A tyrosine on a surface loop, with leucines and a proline nearby, marks the binding site on the target, a phage tail collar domain-containing protein from Pseudomonadota.

Target sequence: MKTALLAAAIATLAAPMPAYAGNDPFVGEIMLFSARYCPEDWVEADGRLLPIRGYDVLYTLLGNSYGGDGKTNFALPDLRKAIPAAATDQQKQLRYCIAMRGDYPRHP

Starting minibinder, 69 residues: GLEDLSEEELRKLAEEAAKRIKEFFRKRAEEAEKRGLKFFIVAEEVKPEIGPGGVIRLTIEWYTRYRNQ

Folding the sequences together gives this model.
């Protein structure tokens, strides 16, 4: 079947999943971060509403599964209850952040 | 930040965080399925990693379940 192979060859150029340290996040990746707010290009997963416009890749991943009207906005999951209880007593100001875009496609 | 924790403390925190995150998404997927939602996400795996500066990153293997219309 000569037509069954036409797409597979491109995968050989793909790097392995970026297990290389310091690689940029993928959209939708979650980080437990110790700071008063999330880093640039991350947003706290606290159930807030975001406009779909400007966050369309993240919306493609999450949909309106956690709220929002699915037409103009959607909600992030509220992960604040998933913070380990022991860590909240250490004054570390922990929060979950979700990546709303990856890094630039240029070299690191 | 998390750089104040010992290596063992950080590892334990990362493992507990991954467990809680996986459970959160598992419960939401079960609720979505029971409600017959047409589209919802499932977290297949959550793997914690210790990143630079002691940051805990949670690599999530997602997939989306679709129901026919």
């Amino acid at each position: 079947m000569k037509t069954a192979l036409l797409a597979a060859a491109i995968a050989t150029l793909a790097a392995p999943m970026p297990a290389y340290a310091g690689n940029d996040p993928f959209v939708g990746e979650i980080m437990l971060f110790s700071a008063r707010y999330c880093p640039e290009d991350w947003v706290e997963a606290d159930g807030r509403l975001l406009p779909i416009r400007g966050y369309d890749v993240l919306y493609t991943l999450l949909g309106n599964s956690y709220g929002g009207d699915g037409k103009t906005n959607f909600a992030l999951p509220d992960l604040r209850k998933a913070i380990p209880a022991a860590a909240t007593d250490q004054q570390k100001q922990l929060r979950y952040c979700i990546a709303m875009r990856g890094d630039y496609p240029r070299h690191p | 930040g998390l750089e104040d924790l010992s290596e063992e403390e950080l590892r334990k925190l990362a493992e507990e965080a991954a467990k809680r995150i996986k459970e959160f998404f598992r419960k939401r997927a079960e609720e979505a399925e029971k409600r017959g939602l047409k589209f919802f996400i499932v977290a297949e795996e959550v793997k914690p990693e210790i990143g630079p500066g002691g940051v805990i990153r949670l690599t999530i293997e997602w997939y989306t379940r679709y129901r026919n219309q």

All structures and changes in binding described here are computed predictions, not laboratory measurements.

That tyrosine is the target's Tyr66. The binder's helix rests Phe24, Phe25 and Arg28 against it and also runs past target Leu79 and Pro84. The binder's second strand pairs with the backbone of target Ile30 and Leu32, while Ile41, on its first strand, meets target Leu61 and Leu62. Each variant is made from the running best, initially this design.

## Variant 1: position 62

Changing tryptophan 62 to tyrosine is expected to make little difference. On the binder's second strand, either ring lies against target Leu61, and tyrosine adds packing and a hydrogen bond to the backbone of target Gly28. These gains may offset the smaller ring and the contacts binder Phe25 loses with target Pro77 and Leu79. Tryptophan stays.

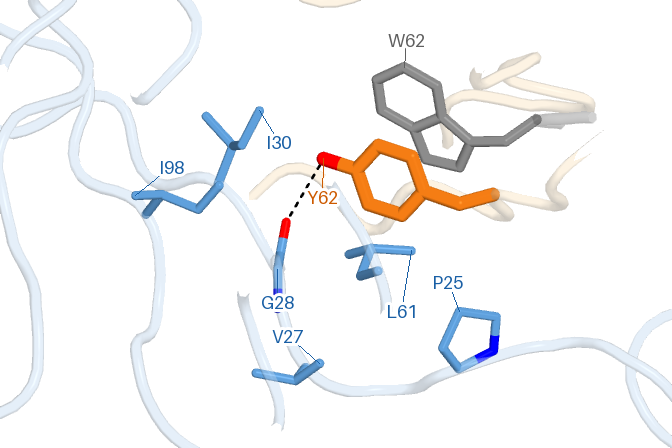
Tyrosine (orange) replaces binder Trp62 (gray) near target residues (blue) including Gly28, Ile30 and Leu61. Throughout, dashed lines are the polar contacts of just the one model drawn; a bond that most other predictions lack is treated as absent in the text.

## Variant 2: positions 4, 17 and 39

Together, aspartate 4 to serine, alanine 17 to leucine and phenylalanine 39 to tyrosine are expected to hurt. Of the original residues, only the helix's Ala17 sits firmly on the target, against Pro84 and Tyr96, where leucine may be too bulky. The variant cannot be placed reliably on the target, however, so contacts cannot settle the cause.

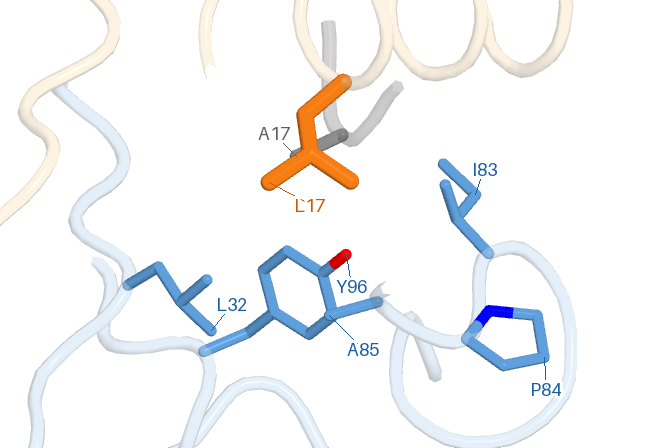
Alanine 17 to leucine, with target Leu32, Pro84 and Tyr96.

## Variant 3: positions 2 and 24

Leucine 2 to asparagine with phenylalanine 24 to tryptophan leaves predicted binding about the same. The polar asparagine gives up leucine's contacts with target Ser34 and Leu94. Tryptophan covers the same target patch as phenylalanine, Tyr66 and Pro77 through Leu79, and adds a hydrogen bond to the Asp78 backbone. Gain and loss may cancel, or both may be minor. Neither substitution is kept.

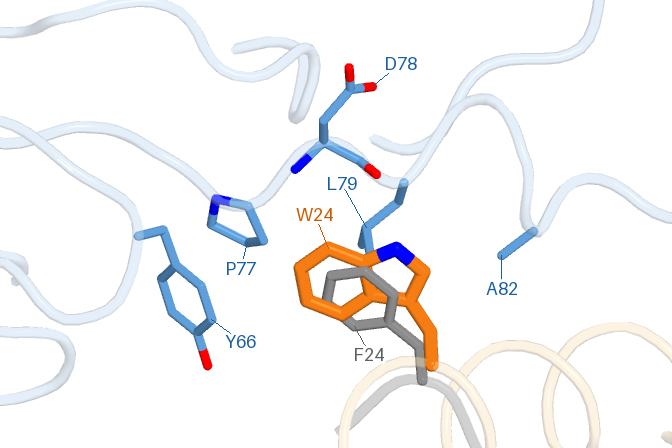
Phenylalanine 24 to tryptophan, with target Tyr66, Pro77, Asp78 and Leu79.

## Variant 4: positions 2, 25 and 41

This variant combines leucine 2 to serine, phenylalanine 25 to tyrosine and isoleucine 41 to valine, and is expected to hurt. The binder shifts, and its Ser2 has no stable partner. Tyr25 only grazes target Ile30, Tyr66, Pro77 and Leu79, where phenylalanine was well seated. The shorter Val41 loses target Leu62 and just brushes Leu61. Packing loosens at every substituted position, so none can be singled out.

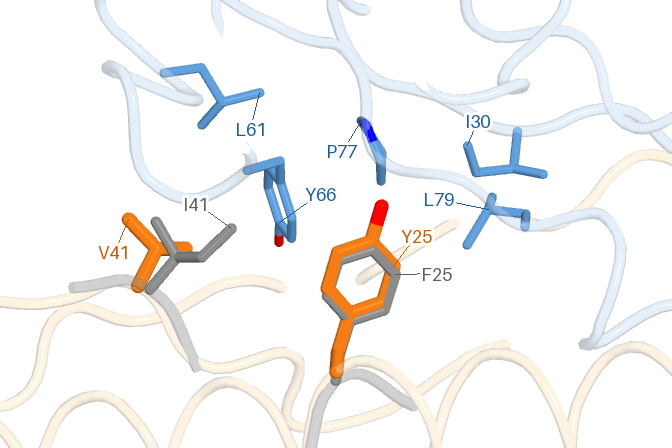
Phenylalanine 25 to tyrosine and isoleucine 41 to valine, with the old binder overlaid on the new pose near target Ile30, Leu61 and Tyr66.

## Variant 5: positions 20, 25 and 58

Arginine 20 to histidine, phenylalanine 25 to tyrosine and leucine 58 to phenylalanine are jointly expected to hurt. Binder His20 hydrogen-bonds to the backbone of target Ala82 but loses Pro84, while binder Phe58 gains target Leu32. Tyr25 retains only target Tyr66. Both variants carrying Tyr25 fare worse, suggesting that its hydroxyl suits this nonpolar patch poorly, although neither isolates it.

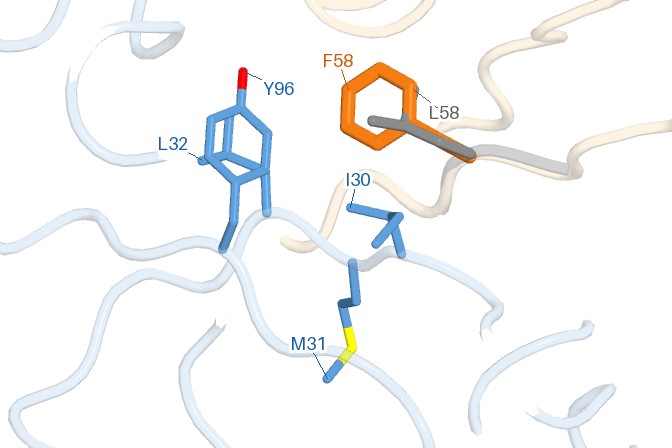
Leucine 58 to phenylalanine, with target Ile30, Met31, Leu32 and Tyr96.

## Variant 6: positions 24 and 41

Pairing phenylalanine 24 to glutamate with isoleucine 41 to serine is expected to be neutral. Of the ring's target partners, glutamate keeps only Leu79. Serine stays against target Leu62, trades packing on Leu61 for a hydrogen bond to its backbone, and bonds through its own backbone to target Ser65. Binder Arg35 also reaches the backbone of target Asn64 and Ser65. Polar contacts may thus compensate for lost packing. The starting design remains the running best.

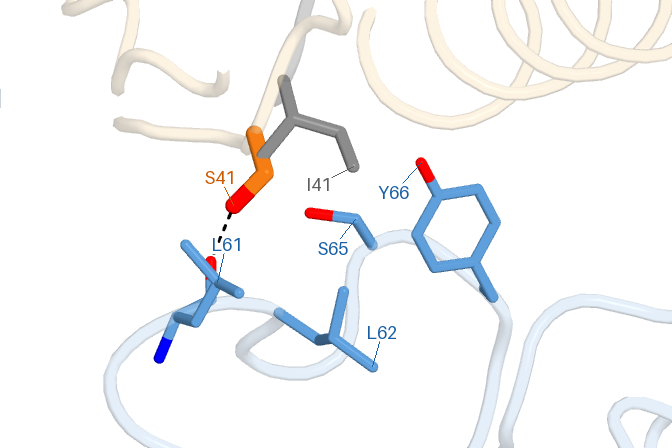
Isoleucine 41 to serine, with target Leu61, Leu62, Ser65 and Tyr66.

## Variant 7: positions 25 and 58

Phenylalanine 25 to leucine with leucine 58 to phenylalanine is expected to help, and the variant becomes the running best. On the helix, Leu25 releases target Ile30 but holds Tyr66, Pro77 and Leu79. On the second strand, Phe58 preserves the backbone pairing with target Ile30 and extends its packing from Ile30 and Tyr96 to Leu32. Binder Ile21 switches from target Leu79 to Ile30.

In effect, an aromatic ring moves from helix to strand, which may fill the hydrophobic space better. Phe58 also appears in variant 5, so any benefit it brings seems to depend on the accompanying substitutions.

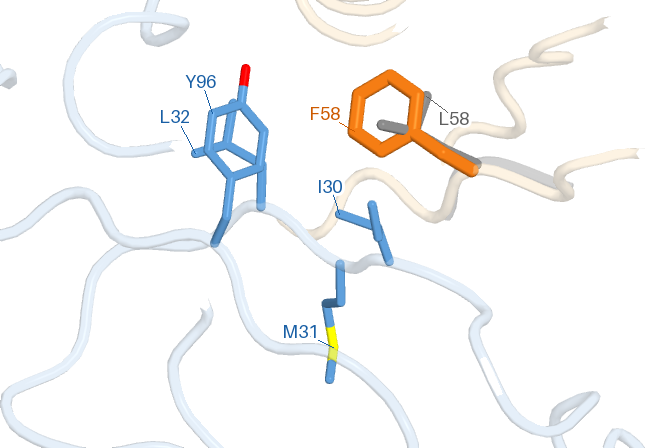
Leucine 58 to phenylalanine, beside target Ile30, Leu32 and Tyr96.

## Variant 8: position 39

On its own, phenylalanine 39 to arginine is expected to help, and it is carried forward. Phenylalanine at this first-strand position has no lasting contact with the target, and arginine only skims Thr60. Elsewhere, binder Arg57 gains packing against target Glu29. A charged side chain may suit the interface margin better than an unused hydrophobic ring, but the contacts explain little.

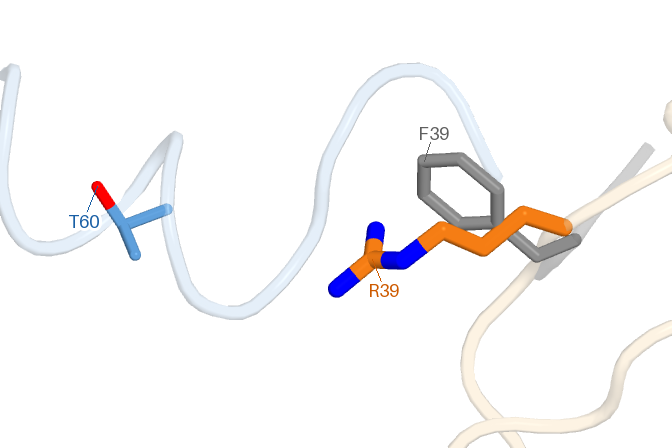
Phenylalanine 39 to arginine, with target Thr60.

## Variant 9: positions 24, 40 and 58

The combination of phenylalanine 24 to tyrosine, phenylalanine 40 to leucine and phenylalanine 58 to tryptophan is expected to hurt badly. Binder Tyr24 hydrogen-bonds to the backbone of target Asp78 but loses Lys81 and Ala82, and binder Leu40 lets go of target Ser65. Trp58 adds target Met31, yet its binder neighbours Ile21 and Ile56 lose their packing against target Ile30 and Leu32, respectively. The larger ring may crowd them out, though the other substitutions could share the blame.

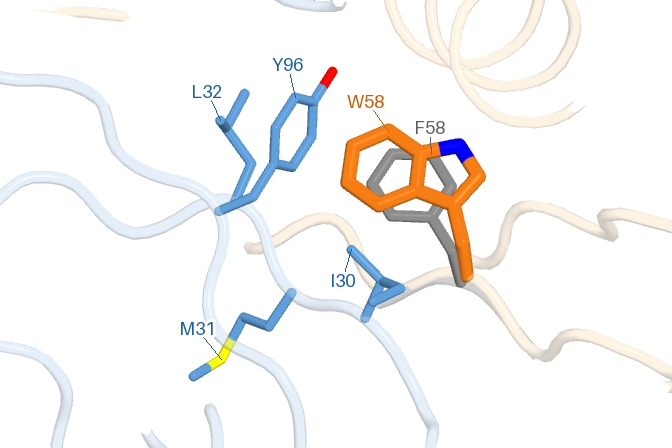
Phenylalanine 58 to tryptophan, with target Ile30, Met31, Leu32 and Tyr96.

## Variant 10: positions 20 and 37

Changing arginine 20 to tyrosine and leucine 37 to lysine is expected to hurt greatly. Arginine donates hydrogen bonds to the backbone of target Lys81 and Ala82; tyrosine lies along Ala82, Ile83 and Pro84 without those bonds. In a binder loop, Lys37 replaces packing against target Asn64 with a hydrogen bond, while binder Arg35 loses its bond to that residue's backbone. The lost backbone bonds are a plausible cause, but the substitutions are not tested separately.

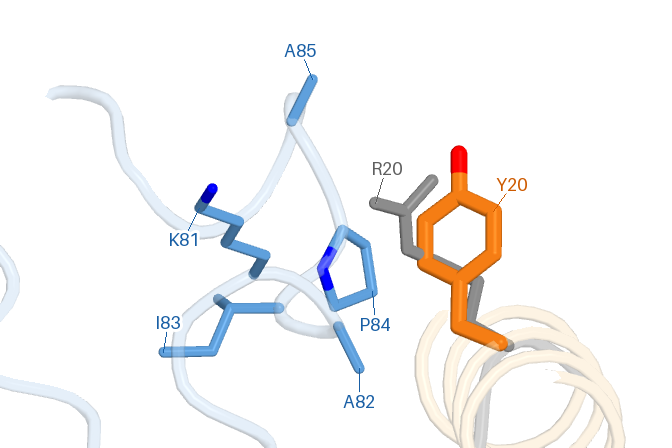
Arginine 20 to tyrosine, with target Lys81 through Ala85.

## Variant 11: positions 1, 22 and 28

Glycine 1 to serine, lysine 22 to leucine and arginine 28 to methionine are together expected to help, and all join the running best. The backbone of binder Ser1 hydrogen-bonds to target Gln91, which glycine hardly reached. Position 22 makes no consistent target contact before or after. Met28 rests on target Tyr66 as arginine did, and its uncharged, flexible side chain may be a better partner for the ring. Some packing disappears elsewhere, including binder Leu25 on target Leu79, so the source of the gain is uncertain.

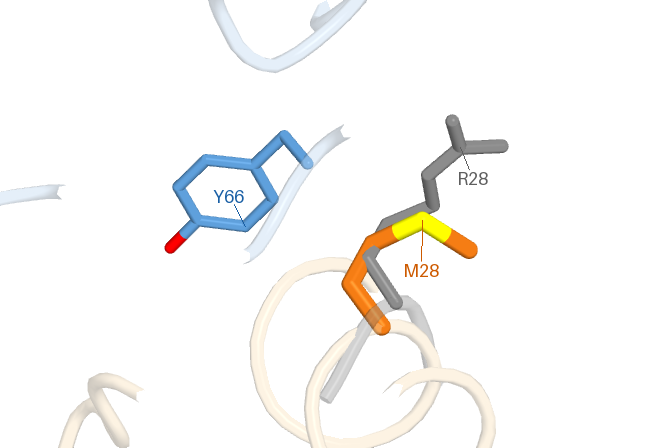
Arginine 28 to methionine, with target Tyr66.

## Variant 12: positions 55, 57 and 62

Along the second strand, valine 55 to tryptophan, arginine 57 to valine and tryptophan 62 to leucine are expected to hurt severely as a group. Trp55 keeps target Met31 but loses Phe33. Valine cannot reproduce arginine's salt bridge to target Glu29 or its hydrogen bonds to the backbone of Ala21 and Asn23. Where binder Trp62 spanned target Gly28, Leu61, Leu62 and Pro105, leucine scarcely reaches Leu61 and Leu62. The binder shifts, plausibly because anchors along the whole strand weaken at once.

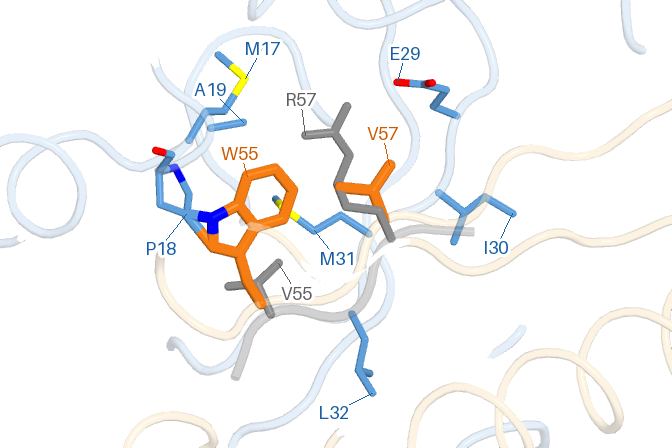
Arginine 57 to valine and valine 55 to tryptophan, with target residues including Glu29, Ile30 and Met31.

## Variant 13: position 62

Tryptophan 62 to tyrosine, applied to the current running best, is expected to hurt sharply. Tyrosine holds only target Leu61, losing Gly28, Leu62 and Pro105, and lacks the hydrogen bond it made in variant 1. The substitution was neutral there, when tryptophan itself lay only against Leu61. Tryptophan now has a broader footprint, which probably makes it costlier to replace.

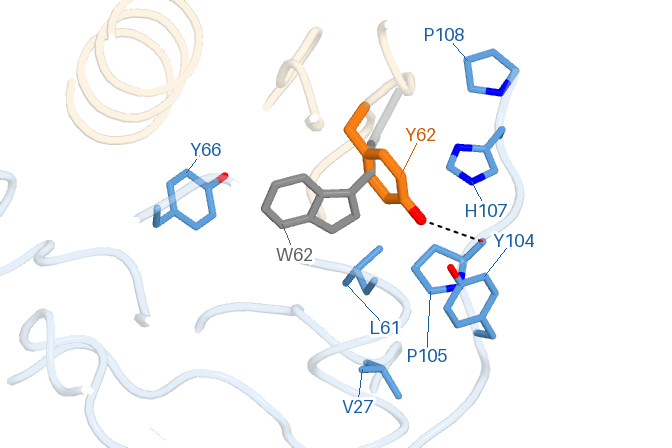
Tryptophan 62 to tyrosine, with target Leu61, Tyr66 and Pro105.

## Variant 14: position 51

Glycine 51 to methionine is expected neither to help nor to hurt, and is not kept. Neither residue engages the target from this first-strand position, so the added side chain appears to have nothing to grip. Hydrogen bonds from binder Ser1 to target Gln91 and from binder Arg57 to target Ala21 vanish at no evident cost.

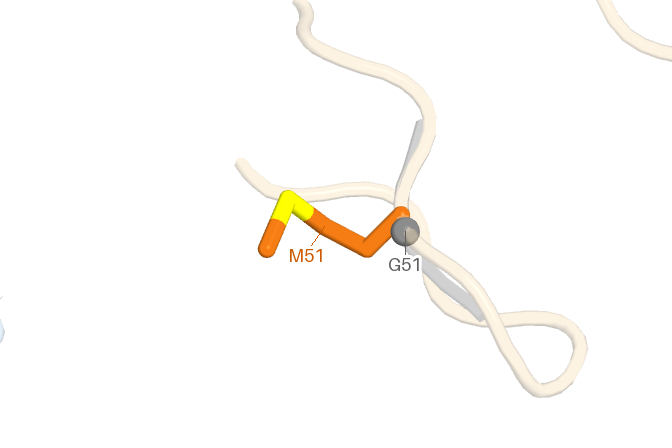
Glycine 51 to methionine, with no target residue close enough to show.

## Variant 15: positions 24 and 41

With phenylalanine 24 to glutamate and isoleucine 41 to valine, predicted binding is essentially unchanged. Glu24 leaves target Pro77, Asp78 and Leu79 for Ala82, but binder Leu25 and Met28 take over the vacated patch, which may explain the tolerance. Val41 loses target Pro108 while retaining Leu62, Tyr66 and the hydrogen bond to Ser65. The running best stands.

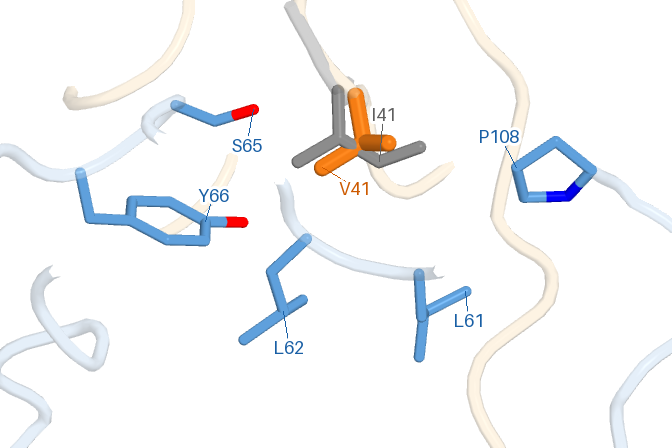
Isoleucine 41 to valine, with target Leu62, Ser65, Tyr66 and Pro108.

## Variant 16: position 40

Phenylalanine 40 to tyrosine is expected to have little effect and is not adopted. Both rings lie against target Ser65, and the added hydroxyl finds no hydrogen-bonding partner on the target.

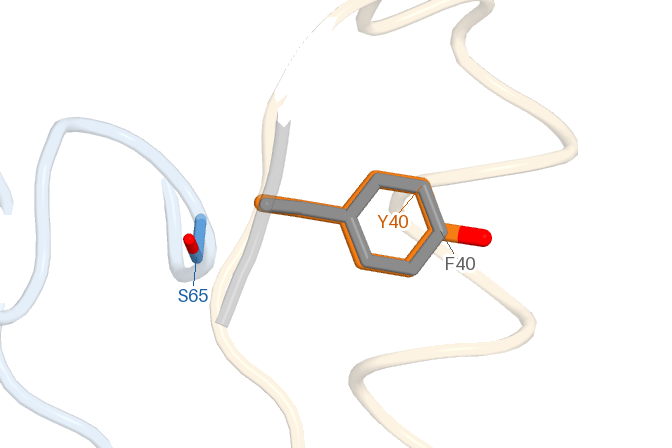
Phenylalanine 40 to tyrosine, with target Ser65.

## What the predictions favor

The best design overall is variant 11, which is predicted to bind far better than the start. It accumulates Leu25 and Phe58, then Arg39, then Ser1, Leu22 and Met28.

Final sequence: SLEDLSEEELRKLAEEAAKRILEFLRKMAEEAEKRGLKRFIVAEEVKPEIGPGGVIRFTIEWYTRYRNQ

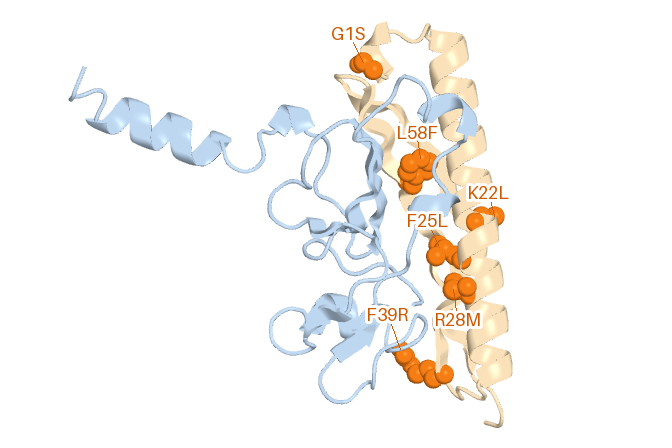
The final complex, with the target pale blue, the binder pale orange and side chains that differ from the start as orange spheres.

The predictions favor a binder strand whose positions 56 and 58 pair with the backbone of target Leu32 and Ile30. On that strand they favor phenylalanine at 58 over target Ile30, Leu32 and Tyr96, arginine at 57 opposite target Glu29, and tryptophan at 62 against target Leu61 and Pro105. Of these, only the tryptophan is tested in isolation.

On the helix, the preferred pattern is nonpolar Ile21, Leu25 and Met28 across target Ile30 and Tyr66, with Arg20 beside target Ala82 and Pro84. At the margin, binder position 39 does better with arginine than phenylalanine. Positions 24 and 41 touch the target but accept smaller or polar residues in some combinations.

The clearest thing to avoid is shrinking Trp62 once it is fully seated. Tyrosine at 25, tryptophan at 58, added bulk at 17 and replacement of Arg20 or Arg57 also appear unfavorable, although each is seen only alongside other substitutions.